Client: What catches my eye on this transposase from Thermoproteaceae is a phenylalanine near the C-terminal end, exposed on a strand with charged neighbors. What are we looking at?

Consultant: That ring is the landmark of the site. One long target strand near the N-terminus runs beside it, alternating small hydrophobic and charged residues, and a helix lies close by. No binding has been measured for anything we discuss: the structures, like the effects, are all predictions.

Client: Here are the two chains, starting with the target.
Target: MESVRSVRRAVAVEVESPPPELSAVEEAYRRIVEEAAVYVAERGRLEREKREELYRRFRELYPLPAQLVQQAMNQGVEVGKSFLEARRDGRVHKPRPEVRRVSIRFAKDS
Starting binder, a minibinder: QEEDEVEQTITLRPGGVDENGKPITVVPFVLERDADSPVPLPPVDADFVREQLLEELGVPIDPETKMVFRDLQ

Consultant: The phenylalanine is target F106. In the starting model, binder I10, Q8 and E56 pack against it. Binder strand 3 pairs with the target's long strand from V7 to S17, and binder strand 4 pairs along its other side. This is our first working design.

Client: Round one combines D18I on strand 2 with A35P and L41A in loops. What do those residues do beforehand?

Consultant: Binder D18 sits near target E16, a like charge. A35 shares backbone hydrogen bonding with R5 and packs on R5 and S6, while L41 covers V7, R8 and R9. Together the mutations are computed to be strongly unfavorable, and the working design stays. The model no longer places the binder with confidence, so there are no new contacts to read. A smaller side chain at 41 and a proline at a paired position are plausible culprits, but the trio can't be separated.

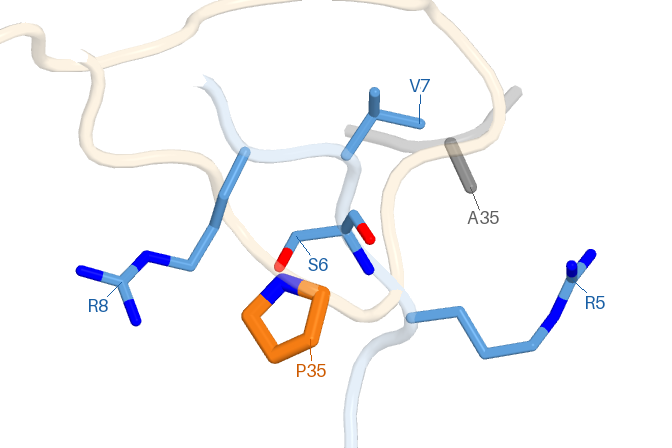
A35P laid onto the earlier pose, with the old side chain gray, the new one orange and target residues R5, S6, V7 and R8 blue. Each close-up shows one of several predicted models, with close polar atoms joined by dashes; the text follows the consensus of the predictions, so the two can differ.

Client: Next come P23A on strand 3, P42D in a loop and R70K on strand 4.

Consultant: P23 pairs through its backbone with target S17, and P42's backbone bonds to R9. R70 pairs with A12 and forms a salt bridge with E14. A large predicted loss follows, so the set is dropped. Again no reliable placement emerges. R70K keeps the positive charge, so charge alone doesn't explain the result, and no single mutation can be blamed.

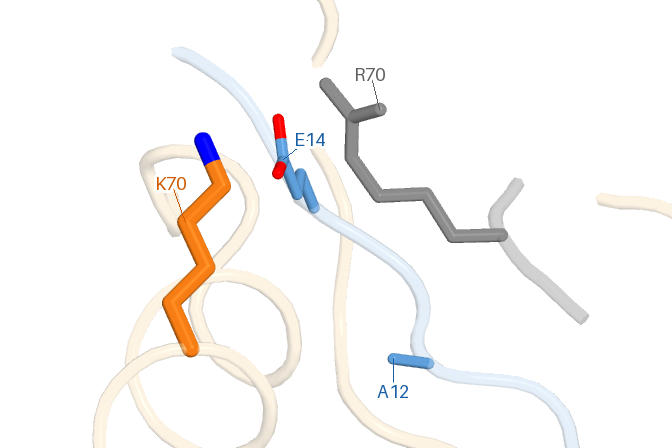
R70K laid onto the earlier pose, beside target A12 and E14.

Client: What about V26T alone, in the middle of strand 3?

Consultant: V26 only grazes target A12, V13 and E14. The swap is computed to be favorable, a plain gain, and T26 enters the working design. It grazes the same three residues. Elsewhere, binder E55 gains a salt bridge with K108 while R70 loses its packing on E14. The contacts at 26 don't explain the gain.

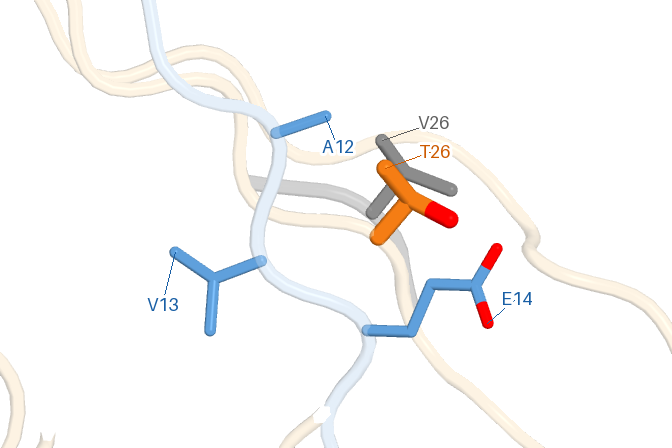
V26T beside target A12, V13 and E14.

Client: G16H then puts a bulky ring on strand 2, where there was no side chain.

Consultant: G16 has no steady contact with the target. The result is a predicted loss of moderate size, and the glycine stays. H16 finds no partner either, and binder Q8 loses its backbone pairing with F106. Perhaps the added bulk disturbs the binder itself, though the contacts can't confirm it.

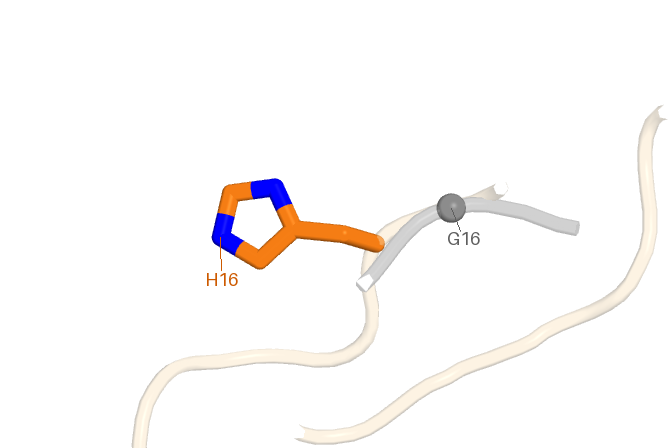
G16H, with no target residue close enough to be drawn.

Client: The following round changes L12I and R13E on strand 1, plus E56K on helix 1.

Consultant: L12 packs on target L22 and E26, R13 sits near R101 with the same charge, and E56 lies against F106. This combination brings a large predicted gain, and all three mutations are carried forward. I12 and K56 keep their predecessors' contacts, while E13 has no steady one. Some contacts vanish, including the E55 salt bridge with K108. Relief of the repulsion at R101 may contribute, but this round alone can't divide the credit.

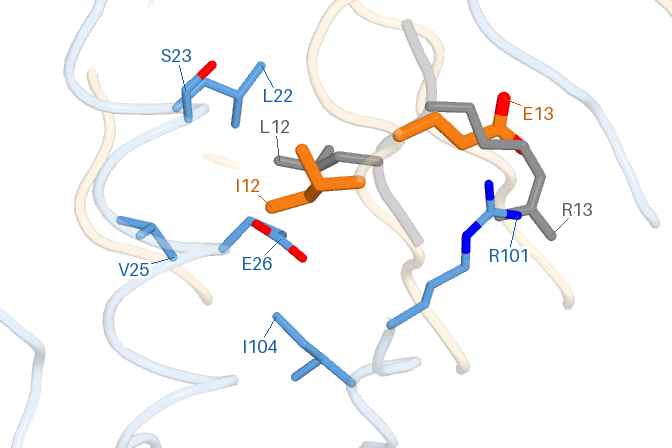
L12I and R13E near target L22, S23, V25, E26, R101 and I104.

Client: Can larger aromatics help? T9F on strand 1 and V44W in a loop are paired with L41D.

Consultant: T9 packs on target R105, L41 on V7, R8 and R9, and V44 on R9 and V11. As a set they are computed to be strongly unfavorable, and the working design is unchanged. F9 and D41 have no steady contact; W44 keeps its old ones. The whole pose shifts, and I10 comes off F106. Swapping a hydrophobic leucine for an acid could well hurt, but the round doesn't isolate it.

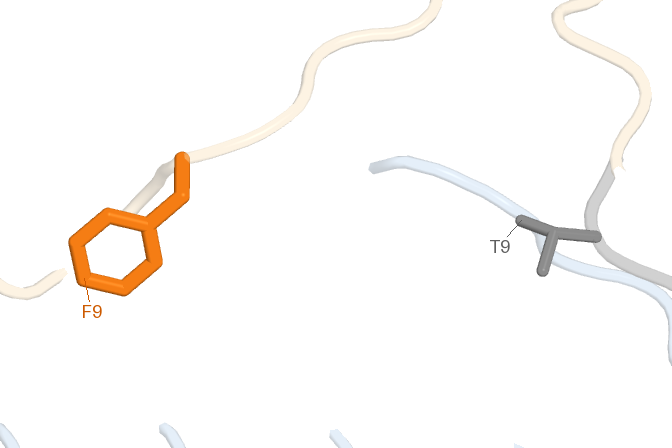
T9F, with the old binder laid onto the new pose and no target residue close enough to be drawn.

Client: Now I12L by itself, which restores the original leucine.

Consultant: I12 packs on target L22 and E26. Reverting it costs a great deal: a large predicted loss, so isoleucine remains. L12 now reaches E26 and I104 but misses L22. Both side chains are hydrophobic and equal in size, so the likely difference is shape, with isoleucine's branch nearer the backbone.

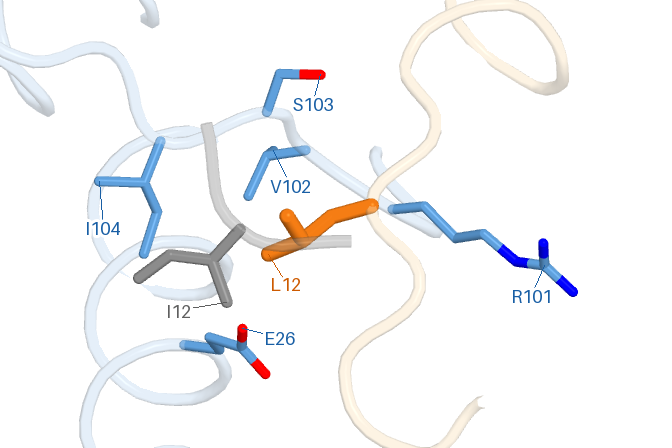
I12L, with the old binder laid onto the new pose, near target E26, R101, V102, S103 and I104.

Client: And I12G, at the same position?

Consultant: The same packing on L22 and E26 is at stake. Here too the predicted loss is large, and I12 stays. G12 touches nothing steadily, and I10 loses F106 as well. With no side chain, glycine can't fill the hydrophobic spot, which probably accounts for much of the damage.

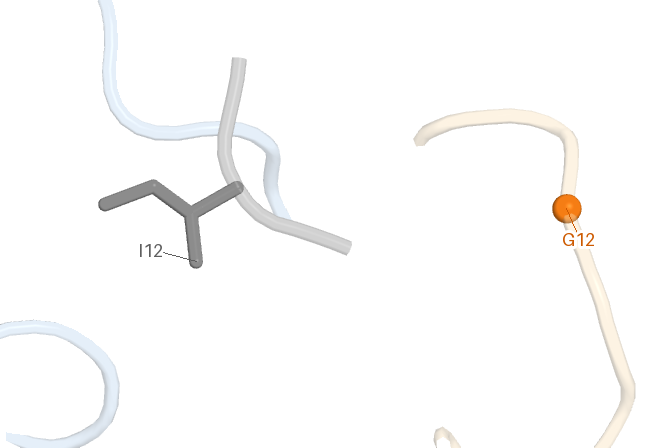
I12G, with the old binder laid onto the new pose and no target residue close enough to be drawn.

Client: Moving to strand 4, M67K exchanges a hydrophobic side chain for a positive one.

Consultant: M67 packs on target V13. The mutation is computed to be strongly unfavorable and is not kept. No trustworthy placement of the binder remains. A charge facing a valine is a poor match, the likeliest reason.

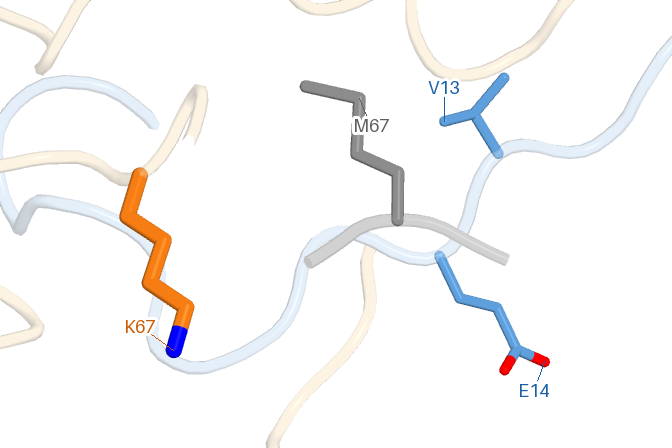
M67K laid onto the earlier pose, beside target V13 and E14.

Client: Then T9I, L31Q and V68A, one on each of strands 1, 3 and 4.

Consultant: T9 packs on target R105; L31 and V68 pair through their backbones with R9 and E14. The trio brings a large predicted loss, leaving the working design as it was. Q31 and A68 keep their pairing, but I9 hardly meets the target and L41 lets go of V7 and R8. A new salt bridge from D36 to R5 doesn't compensate. Lost packing is a reasonable suspect, without saying whose.

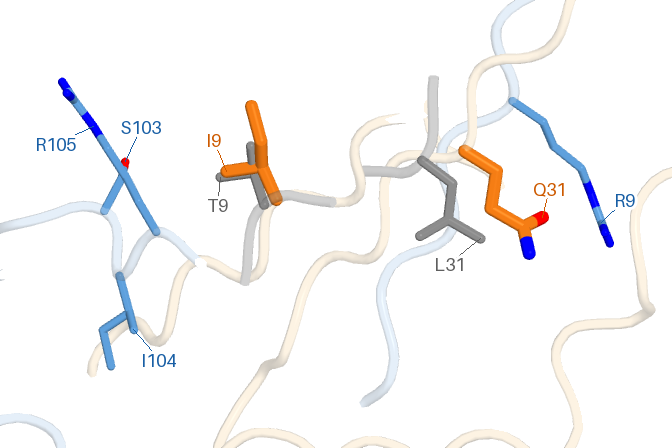
L31Q and T9I near target R9, S103, I104 and R105.

Client: What if the acids near strand 1 change: D4F, E7D and E13Q?

Consultant: D4 packs on target K108, E7 brushes F106 and A107, and E13 has no steady partner. Together they are computed to be unfavorable, to a moderate degree, and none is retained. F4 loses K108, D7 behaves like E7, and Q13 just reaches R101. Removing a negative charge beside K108 may matter, but the three remain entangled.

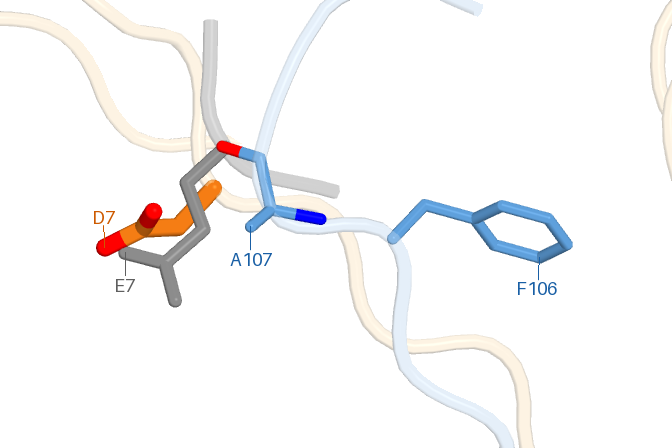
E7D beside target F106 and A107.

Client: M67D brings the opposite charge to the strand 4 position.

Consultant: The methionine's packing on V13 is again what is given up. Another large predicted loss results, and M67 stays. D67 has no steady contact, and F29 also leaves V13. New salt bridges from E13 to R101 and E32 to R8 don't rescue it. Since either charge fails here, the spot probably needs a hydrophobic side chain.

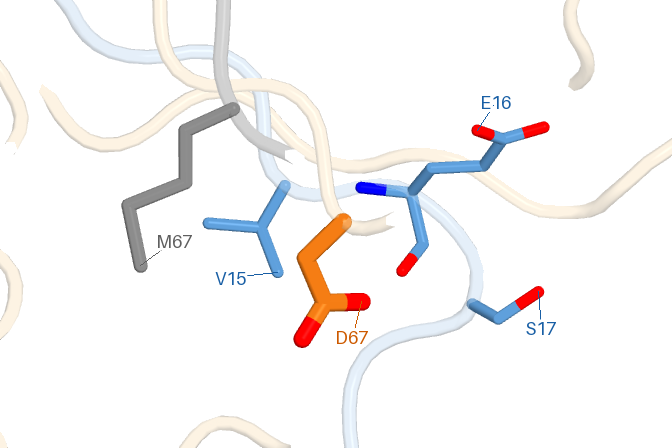
M67D, with the old binder laid onto the new pose, near target V15, E16 and S17.

Client: Next, I24L on strand 3, K56I on helix 1 and L72Y near the C-terminus.

Consultant: I24 packs on target E14 and E16, K56 on F106, and L72 on A10, V11 and A12. A predicted loss, plain but not large, keeps them out. All three new residues hold the old contacts, yet I10 and L57 both come away from F106. That weaker grip on the ring may explain the result, but not which mutation causes it.

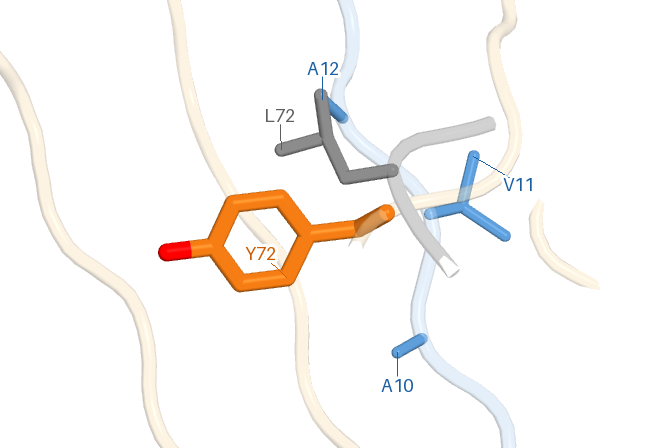
L72Y beside target A10, V11 and A12.

Client: E7H on strand 1, P28T on strand 3 and K56E on helix 1 come together.

Consultant: E7 and P28 barely meet the target, the latter near V11, A12 and V13; K56 packs on F106. The set is computed to be favorable, a plain gain, and becomes part of the working design. H7 hydrogen-bonds to D109, T28 packs on A12, and E56 covers both F106 and K108. Opposite charges at 56 and K108 suit each other, though the credit is shared.

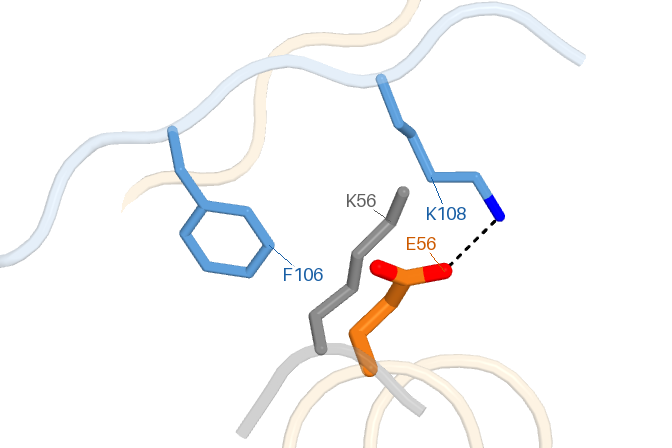
K56E beside target F106 and K108.

Client: Now L31P and D34E on strand 3, with R70K on strand 4.

Consultant: L31 pairs with target R9, D34 grazes R5 and S6, and R70 pairs with A12. The outcome is a large predicted loss, so all three are discarded. K70 gains a salt bridge with E14, but P31 loses the pairing with R9 and the pose shifts. Proline has no backbone NH to offer a strand, so L31P is a natural suspect, not a proven one.

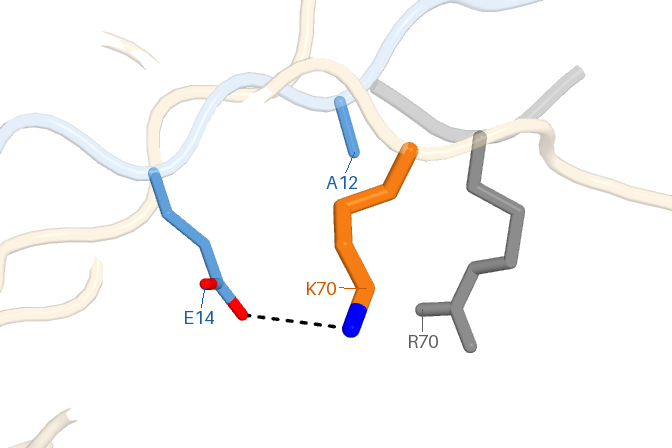
R70K beside target A12 and E14.

Client: P43W adds a large aromatic in the loop.

Consultant: P43 just grazes target R9. The change is computed to be neutral, and the proline is kept. W43 does pack on R9, but the extra contact brings no predicted benefit; the contacts don't say why.

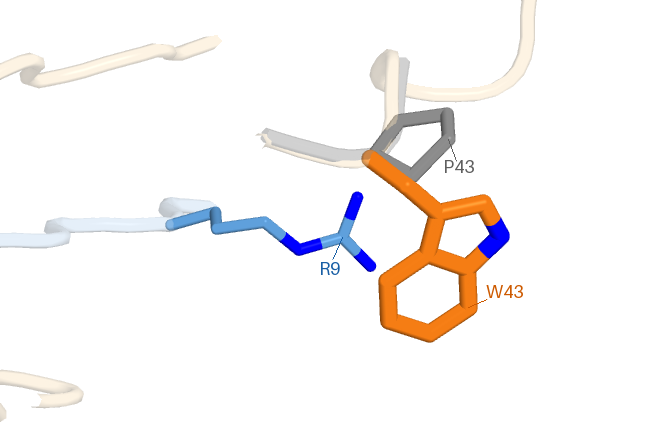
P43W beside target R9.

Client: R70S removes the positive charge from strand 4.

Consultant: R70's steady contact is its backbone pairing with target A12. Predicted binding hardly moves, and the working design stands. S70 keeps that pairing, which probably explains the tolerance.

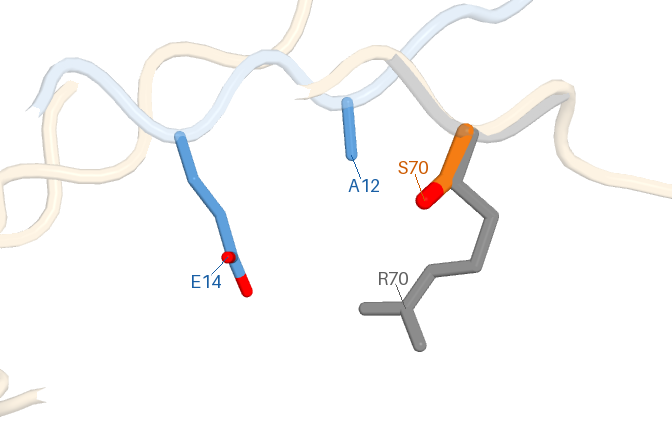
R70S beside target A12 and E14.

Client: V68I, also on strand 4, is a small increase in size.

Consultant: V68 pairs through its backbone with target E14. No meaningful difference is predicted, and valine remains. I68 pairs identically, and both side chains are hydrophobic and branched, so a flat result is unsurprising.

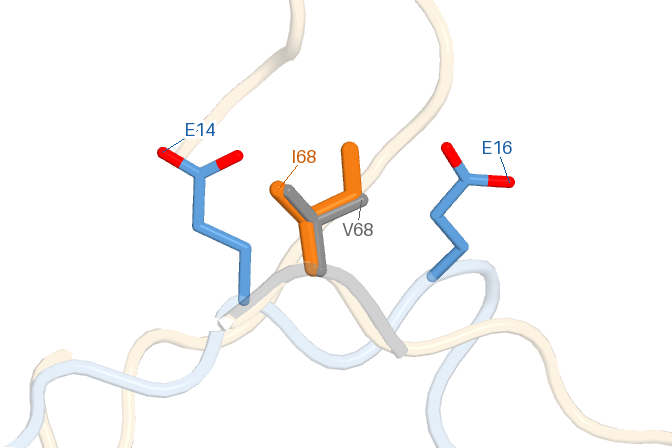
V68I beside target E14 and E16.

Client: Then T9Q, P43T and L57K, the last on helix 1.

Consultant: T9 packs on target R105, P43 grazes R9, and L57 packs on L68 and F106. They are jointly computed to be strongly unfavorable and are rejected. Q9 leaves R105, T43 changes little, and K57 only skims P65. A charged lysine replacing leucine in a hydrophobic contact is the likeliest problem, though not an isolated one.

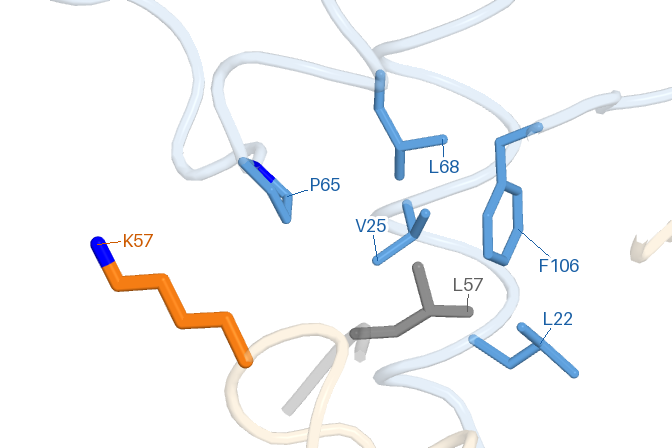
L57K near target L22, V25, P65, L68 and F106.

Client: Where does that leave us?

Consultant: With the working design set by the E7H, P28T and K56E round as the best overall, a large predicted gain over the start. It also carries V26T, L12I and R13E; position 56 is back to its original glutamate.
Final binder: QEEDEVHQTITIEPGGVDENGKPITTVTFVLERDADSPVPLPPVDADFVREQLLEELGVPIDPETKMVFRDLQ

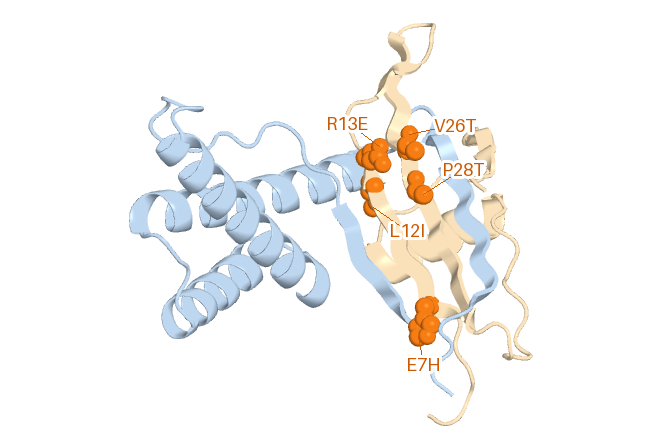
The whole final complex, target pale blue and binder pale orange, with the side chains that differ from the start as orange spheres.

Client: So what does this target want from a binder?

Consultant: The predictions favor a hydrophobic grip on target F106, supplied by binder I10 and L57. Position 12 calls for isoleucine beside the target helix; leucine and glycine each fail alone. Position 67 needs a hydrophobic side chain against V13, since lysine and aspartate each fail alone.

Along the target's long strand, the backbone pairing of binder strands 3 and 4 is worth preserving. Proline at 31 is best avoided, with the caution that it was tried only in company. Where the backbone does the work, side chains have latitude: serine at 70 and isoleucine at 68 are neutral. L41 looks worth keeping over V7, R8 and R9, and T9 beside R105, though their replacements were never tested alone.

For charge, the favored pattern is glutamate at 56 near K108, histidine at 7 near D109, and no positive charge at 13 facing R101. Those came in groups, so they are sensible leanings rather than separate proofs. V26T is the one gain seen alone, and its contacts leave it unexplained.